The binder covers a patch of β-strands and adjoining loops on the S-adenosyl-l-methionine hydroxide adenosyltransferase C-terminal domain-containing protein from a Chloroflexota bacterium. All structures are predicted, and every binding verdict is computed from them rather than measured.

Target sequence: MGFPLTDFGEVITSVTTLPLPQPYQAADGSVVGHIIHIDSFGNLITDIKSNDLPQARQAITIEAGEQLIFGLSRTYAEGSGLLALIGSDGYLEIALKEGNASVFLDAQVGDEVRIR

Starting nanobody, numbered sequentially along its chain: QVQLQESGGGLVMTGGSLRLSCAVSGRTFNVVVLAWFRQAPGKEREFVSGMPVDTGRTYSADSVKDRFTISRDKTKNTVYLQMNSLKPEDTAVYYCAAAVERDVVSIRDKGDYDYWGQGTQVTVSS

A model of the two together, with the target as the first chain:
């Protein structure tokens, strides 16, 4: 978990206390959230909770780093590539089976993740 | 099956513009991404611009993102590539491609596209 800039020294006045990003619903009906943490395996942890997911849709599509992931996986062992699942803390996570999702997607904390 | 037919290619001077069209027909209900790729002689086919059909958000290669615009007319089942400020390095055969739904579609990855048109030649002269 990263720390605010104020934990590491002098802070530029314009960024001393930025609020954490929060999920929101875009005009096209998508839920837009953000990567808030990248774990030691390179998995992307987002701020999107299971109850933020659109329930009116028959299938959930996750858009991250120019990839479209169709549907949620139940476990990290499913599929043969990039996958999305709800982690134990109830947040949407993105992982790459037998790989590092953050490297594969060139992803950073703060990057958008869209769900529809 | 999905059929794709490109048109609109030709010869144009540096700095000029062209609009490519791609007619999309057949069993299109499973198509989730439409895209343009290009292939210059002796080079691999490379991503130009793509669009998920459900949101219409657009993605473009860095080399073209300020000059080329992908768009779609749902009523005509046609996807377009508006190419402005053309340069000689844009000379290539341009292909329309369609990806059908699977576990993951990587918009930039030609290997994730299931249907391809025959291509249309664009030649940009100095």
């Amino acid at each position: 978990m990263g720390f605010p800039l104020t934990d590491f020294g002098e802070v530029i006045t314009s960024v001393t206390t930025l609020p954490l990003p929060q999920p929101y619903q875009a005009a096209d009906g998508s839920v837009v959230g953000h990567i808030i943490h990248i774990d030691s395996f390179g998995n992307l942890i987002t701020d999107i909770k299971s109850n933020d997911l659109p329930q009116a849709r028959q299938a959930i599509t996750i858009e991250a780093g120019e990839q479209l992931i169709f549907g949620l996986s139940r476990t990290y062992a499913e599929g043969s590539g990039l996958l999305a699942l709800i982690g134990s803390d109830g947040y949407l996570e993105i992982a790459l089976k037998e790989g590092n999702a953050s490297v594969f997607l060139d992803a950073q904390v703060g990057d958008e993740v869209r769900i529809r | 099956q999905v059929q794709l037919q490109e048109s609109g290619g030709g010869l144009v001077m540096t700095g000029g513009s062209l609009r490519l069209s791609c007619a999309v027909s057949g069993r299109t209900f499973n198509v989730v991404v439409l895209a343009w790729f290009r292939q210059a002689p002796g080079k691999e086919r490379e991503f130009v611009s793509g669009m998920p059909v459900d949101t219409g958000r657009t993605y473009s290669a860095d080399s073209v993102k300020d000059r080329f615009t992908i768009s779609r007319d749902k009523t005509k089942n046609t996807v377009y590539l508006q190419m402005n400020s053309l340069k000689p390095e844009d000379t290539a055969v341009y292909y329309c491609a369609a990806a059908v739904e699977r576990d993951v579609v990587s918009i930039r990855d030609k290997g994730d596209y299931d249907y391809w048109g025959q291509g249309t030649q664009v030649t940009v002269s100095s």

Substitutions are always in the nanobody, and the residues they contact belong to the target. Each design is built on and compared with the parent, the best design so far.

Problem: In CDR2, Pro52 packs on Leu68 and Asp54 forms a salt bridge with Arg116. True or false: Pro52→Ala + Asp54→Tyr changes predicted binding very little.

Solution: False; predicted binding deteriorates sharply. Ala52 only grazes Leu68, and Tyr54 finds no steady partner. Lost packing, lost charge pairing or both could be responsible.

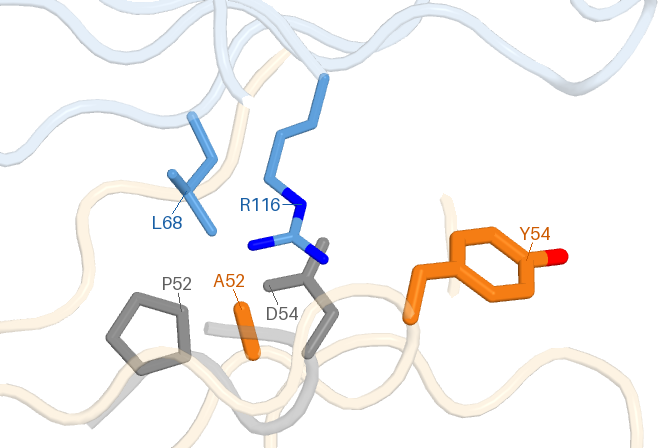
Pro52→Ala + Asp54→Tyr near Leu68 and Arg116, with old side chains gray, new ones orange and target residues blue. Throughout, dashed lines are the polar contacts of just the one model drawn; a bond that most other predictions lack is treated as absent in the text.

Problem: Arg57 in CDR2 pairs with Glu63 and lies against the like-charged Arg114. Does Arg57→Asn improve predicted binding?

Solution: No, it declines steeply, and the nanobody cannot be placed reliably. Short, neutral asparagine presumably sacrifices a salt bridge that outweighs the repulsion.

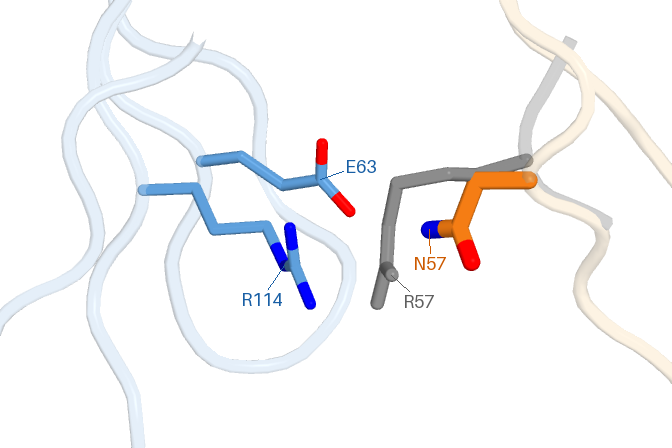
Arg57→Asn overlaid on the parent's pose, with Glu63 and Arg114.

Problem: Val33 in CDR1 just brushes Leu68. Is Val33→Ile predicted to retain less affinity than the parent?

Solution: No, it is predicted to hold more, and becomes the parent. Ile33 packs against Leu68, its extra carbon probably filling a hydrophobic gap, although Tyr59 loses its packing on Glu63.

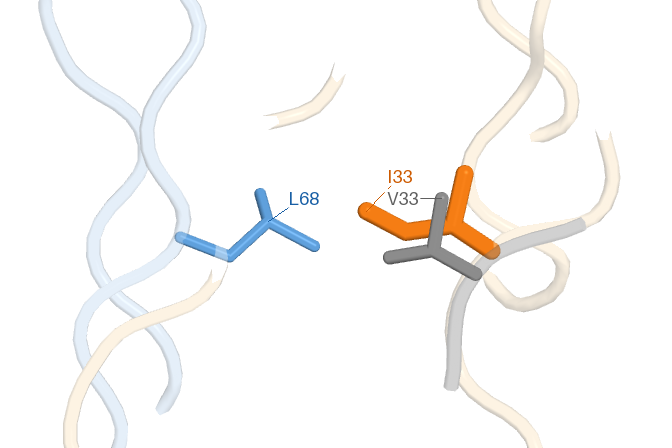
Val33→Ile beside Leu68.

Problem: Tyr59 in CDR2 hydrogen-bonds to Glu63 and rests on Glu66. True or false: Tyr59→Leu barely changes modelled binding.

Solution: False; modelled binding deteriorates greatly. Leucine still meets Glu66 but has no hydroxyl for Glu63. That loss may unsettle the loop, since the Asp54–Arg116 salt bridge also breaks.

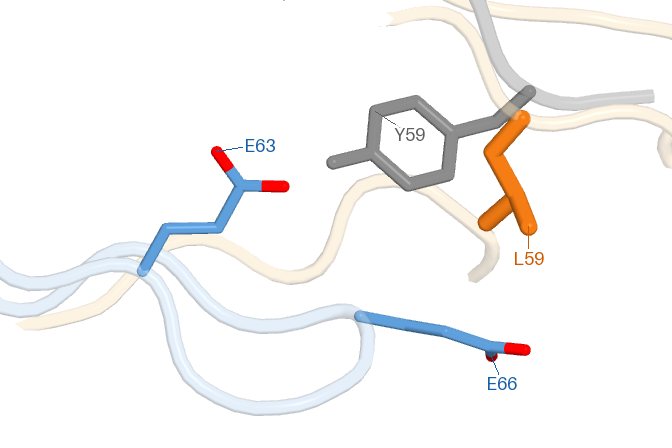
Tyr59→Leu with Glu63 and Glu66.

Problem: In CDR3, Glu101 packs on Phe70, and Asp103 bonds to it backbone to backbone. Does Glu101→Lys + Asp103→Pro improve predicted binding?

Solution: Yes, it improves, and both substitutions carry forward. The contacts are unchanged and leave the gain unexplained. Shedding negative charge near a partly acidic surface, or stiffening the loop, might help.

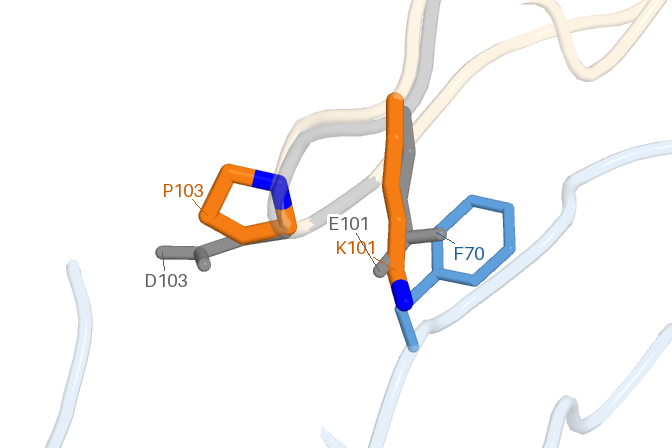
Glu101→Lys + Asp103→Pro around Phe70.

Problem: In CDR3, Arg102 skims Phe70, while Val105 packs on it and makes a backbone hydrogen bond with Leu68. Does Arg102→Ile + Val105→Asn retain less predicted affinity?

Solution: Yes, far less, with no dependable pose. Polar asparagine may suit this hydrophobic spot poorly, but either substitution could be responsible.

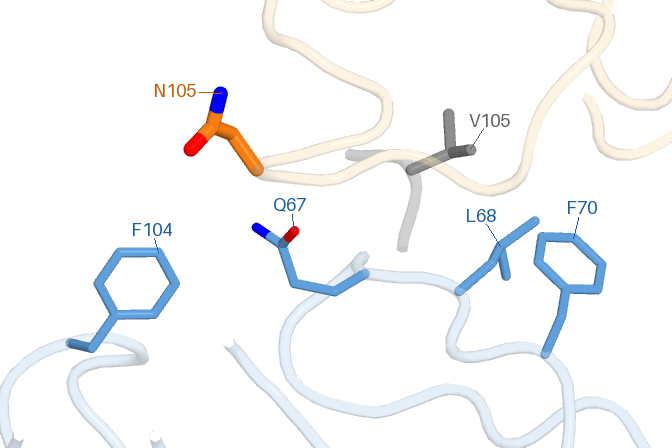
Val105→Asn overlaid on the parent's pose, with the target's Gln67, Leu68, Phe70 and Phe104.

Problem: Pro52 now lightly touches Leu68 and Arg116, and Asp54 still pairs with Arg116. True or false: Pro52→Ala + Asp54→Ser leaves predicted binding much the same.

Solution: False; it deteriorates sharply. Ala52 grazes Leu68 and Ser54 grazes Thr61. The missing salt bridge is a plausible cause, though the alanine's effect cannot be separated out.

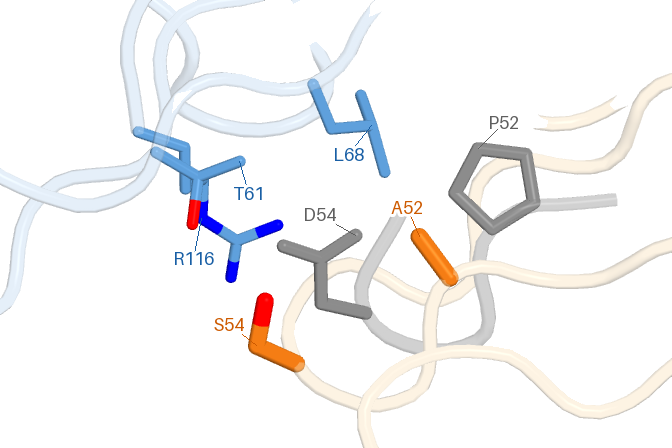
Pro52→Ala + Asp54→Ser with Thr61, Leu68 and Arg116.

Problem: Asp54 pairs with Arg116, and Arg57 lies along Arg114. Is Asp54→Pro + Arg57→Gln expected to improve binding?

Solution: No, expected binding falls steeply. Pro54 meets Thr61 and makes a backbone hydrogen bond to Arg116, while Gln57 packs on Glu63 and Arg114. These neutral contacts apparently cannot replace the charged ones.

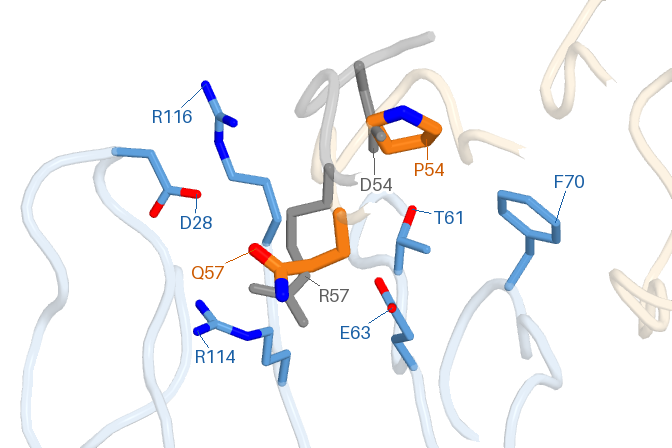
Asp54→Pro + Arg57→Gln near Thr61, Glu63, Arg114 and Arg116.

Problem: Thr55 in CDR2 rests against Arg116. Does Thr55→Glu retain less computed affinity?

Solution: Yes, much less. Glu55 gains a salt bridge with Arg116 but sits close to Asp28 and Glu63, whose repulsion probably outweighs it.

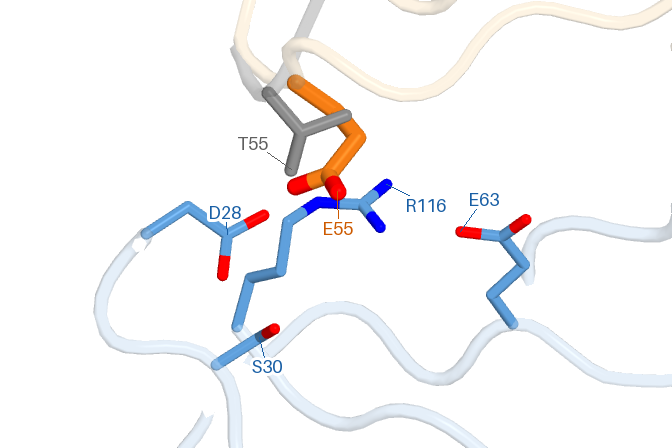
Thr55→Glu among Asp28, Ser30, Glu63 and Arg116.

Problem: In CDR3, Val104 packs on Ile69 and Leu82, while Ile107 packs on Glu66 and bonds to its backbone. True or false: Val104→Leu + Ile107→Met hardly alters predicted binding.

Solution: False; it deteriorates. The same contacts persist, so they offer no explanation. The original β-branched residues may better support an extended backbone.

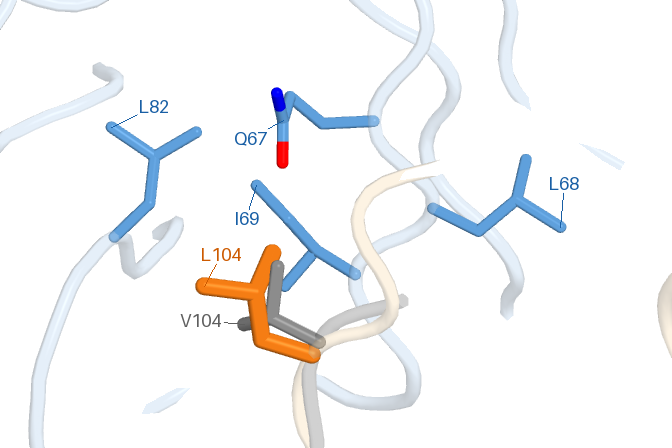
Val104→Leu with Gln67, Leu68, Ile69 and Leu82.

Problem: Lys101 lies against Phe70. Does Lys101→Tyr improve modelled binding?

Solution: No, it declines greatly. Tyr101 also packs on Phe70, but Asp54 loses its hold on Arg116, suggesting that the bulky ring shifts the nanobody.

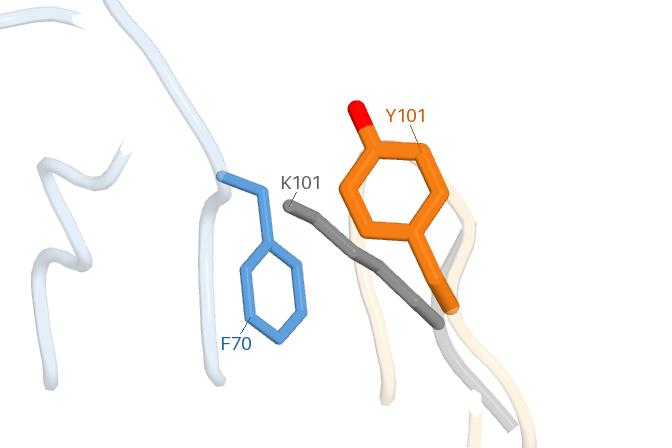
Lys101→Tyr beside Phe70.

Problem: Arg102 makes only glancing contact with Phe70. Does Arg102→Val retain less predicted affinity?

Solution: Yes, far less. Valine touches Phe70 just as lightly, so direct contacts do not explain this. Arginine may support the loop's shape, which would also fit the earlier design containing Ile102.

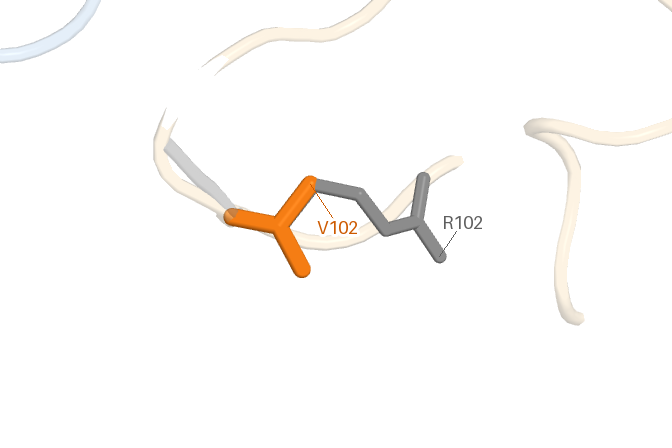
Arg102→Val, with no target residue near enough to draw.

Problem: Pro103 hydrogen-bonds to Phe70, backbone to backbone. True or false: Pro103→Glu changes predicted binding very little.

Solution: True, and the parent stays. The bond survives, so the side chain seems to matter little. This hints that position 101 drove the earlier joint gain, though it was not tested alone.

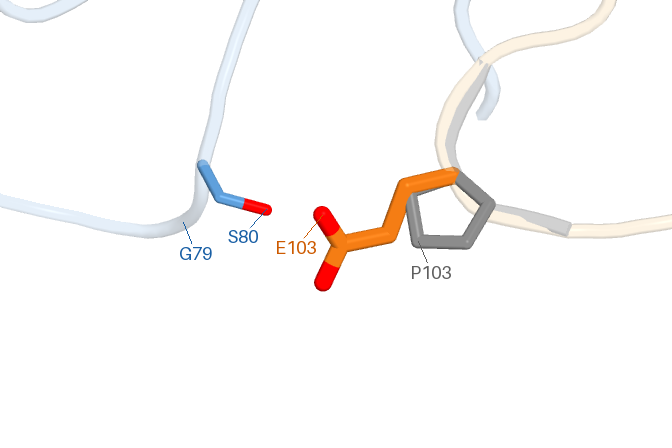
Pro103→Glu near Gly79 and Ser80.

Problem: Pro52 brushes Leu68 and Arg116, while Arg108 in CDR3 forms a salt bridge with Glu66. Does Pro52→Leu + Arg108→Lys improve predicted binding?

Solution: Yes, it improves, making this the parent. Leu52 packs on Glu63 and Leu68, and Lys108 keeps the bridge. Arg57 and Tyr59 also settle against Glu63, though Val104 leaves Ile69. Fuller packing is a likely reason, but neither substitution is isolated.

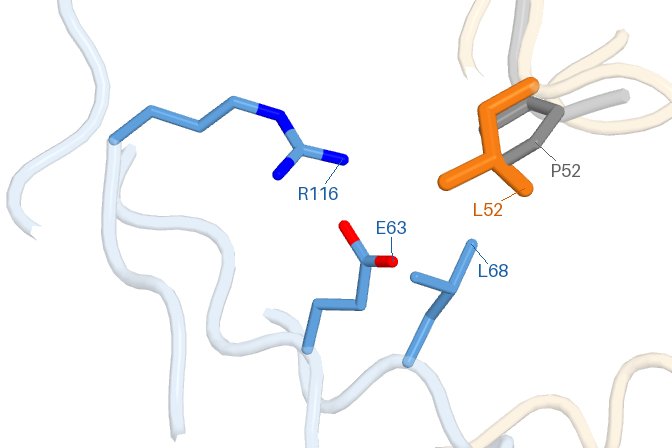
Pro52→Leu with Glu63, Leu68 and Arg116.

Problem: Arg57 pairs with Glu63 and packs against both it and Arg114. Does Arg57→Tyr retain less modelled affinity?

Solution: Yes, far less. Tyr57 instead hydrogen-bonds to the backbone of Asp28 and Ser30, and Leu52 slips off Glu63 and Leu68. Arginine's charge and reach seem to hold CDR2 in position.

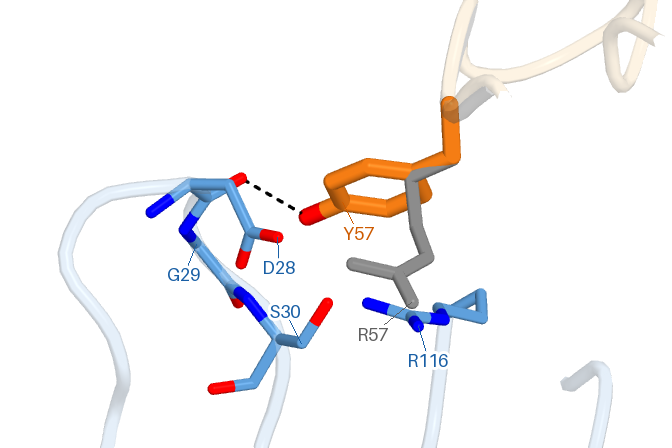
Arg57→Tyr with Asp28, Gly29, Ser30 and Arg116, the parent overlaid on the new pose.

Problem: Thr55 now contacts both Asp28 and Arg116. True or false: Thr55→Trp makes little difference to predicted binding.

Solution: False; it deteriorates. Trp55 hydrogen-bonds to Asp28 and spreads across many neighbours, but the Asp54–Arg116 salt bridge disappears. The large ring probably displaces more useful interactions than it adds.

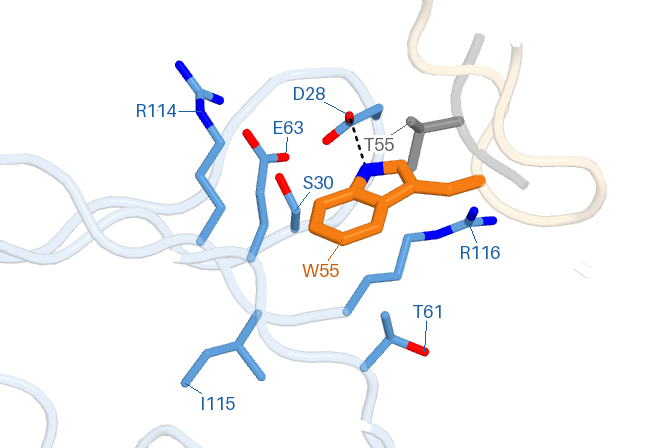
Thr55→Trp amid Asp28, Ser30, Thr61, Glu63, Arg114 and Arg116.

Problem: Val32 in CDR1 packs on Phe70, and Val105 bonds to the backbone of Leu68. Does Val32→Tyr + Val105→Phe improve computed binding?

Solution: No, it declines steeply, and the pose becomes uncertain. One or both aromatic rings may be too large for the space around Phe70.

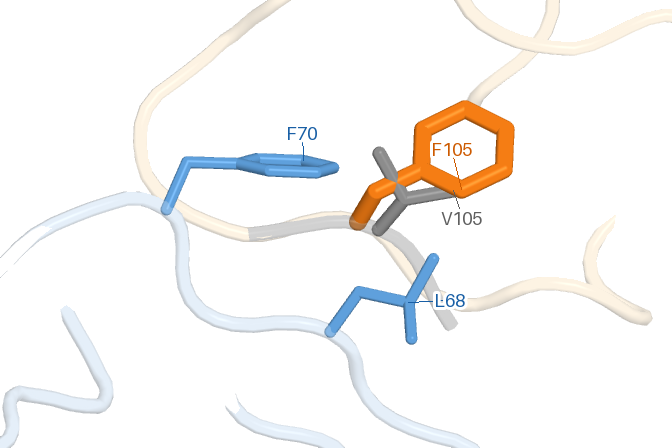
Val105→Phe with Leu68 and Phe70.

Problem: Lys101 still packs on Phe70. Does Lys101→Val retain less predicted affinity?

Solution: No, about the same, so the parent stays. Val101 keeps the contact, suggesting that a positive charge is unnecessary here.

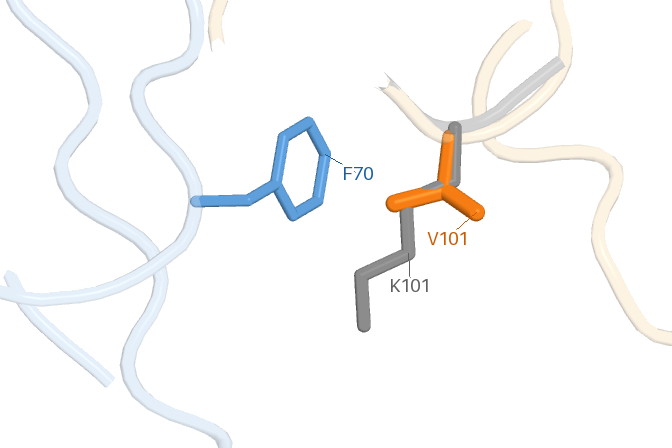
Lys101→Val beside Phe70.

The best design carries Val33→Ile + Pro52→Leu + Glu101→Lys + Asp103→Pro + Arg108→Lys. It is predicted to bind far better than the starting nanobody, with a confidently modelled interface.

Final sequence: QVQLQESGGGLVMTGGSLRLSCAVSGRTFNVVILAWFRQAPGKEREFVSGMLVDTGRTYSADSVKDRFTISRDKTKNTVYLQMNSLKPEDTAVYYCAAAVKRPVVSIKDKGDYDYWGQGTQVTVSS

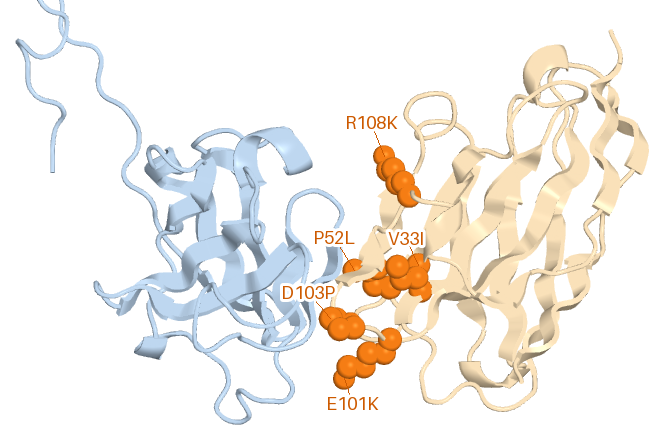
The final complex, with the target pale blue, the nanobody pale orange and side chains that differ from the start as orange spheres.

The predictions favor a CDR3 that runs along the target, with backbone hydrogen bonds from binder positions 103, 105 and 107 to Phe70, Leu68 and Glu66. Around the target's Leu68, Phe70 and Leu82, they favor aliphatic side chains: Val32, Ile33, Leu52, Val104, Val105 and Ile107. Position 101 accepts lysine or valine, and 103 proline or glutamate.

The preferred polar partners are the binder's Asp54 for Arg116, Arg57 and Tyr59 for Glu63, and a positive residue at 108 for Glu66. The models also favor keeping a small, neutral Thr55, and Arg102 despite its minimal contact. They disfavor an acid at 55, aromatic bulk at 55, 57 or 101, the paired aromatics at 32 and 105, and extra contacts gained at the expense of the CDR2 salt bridges.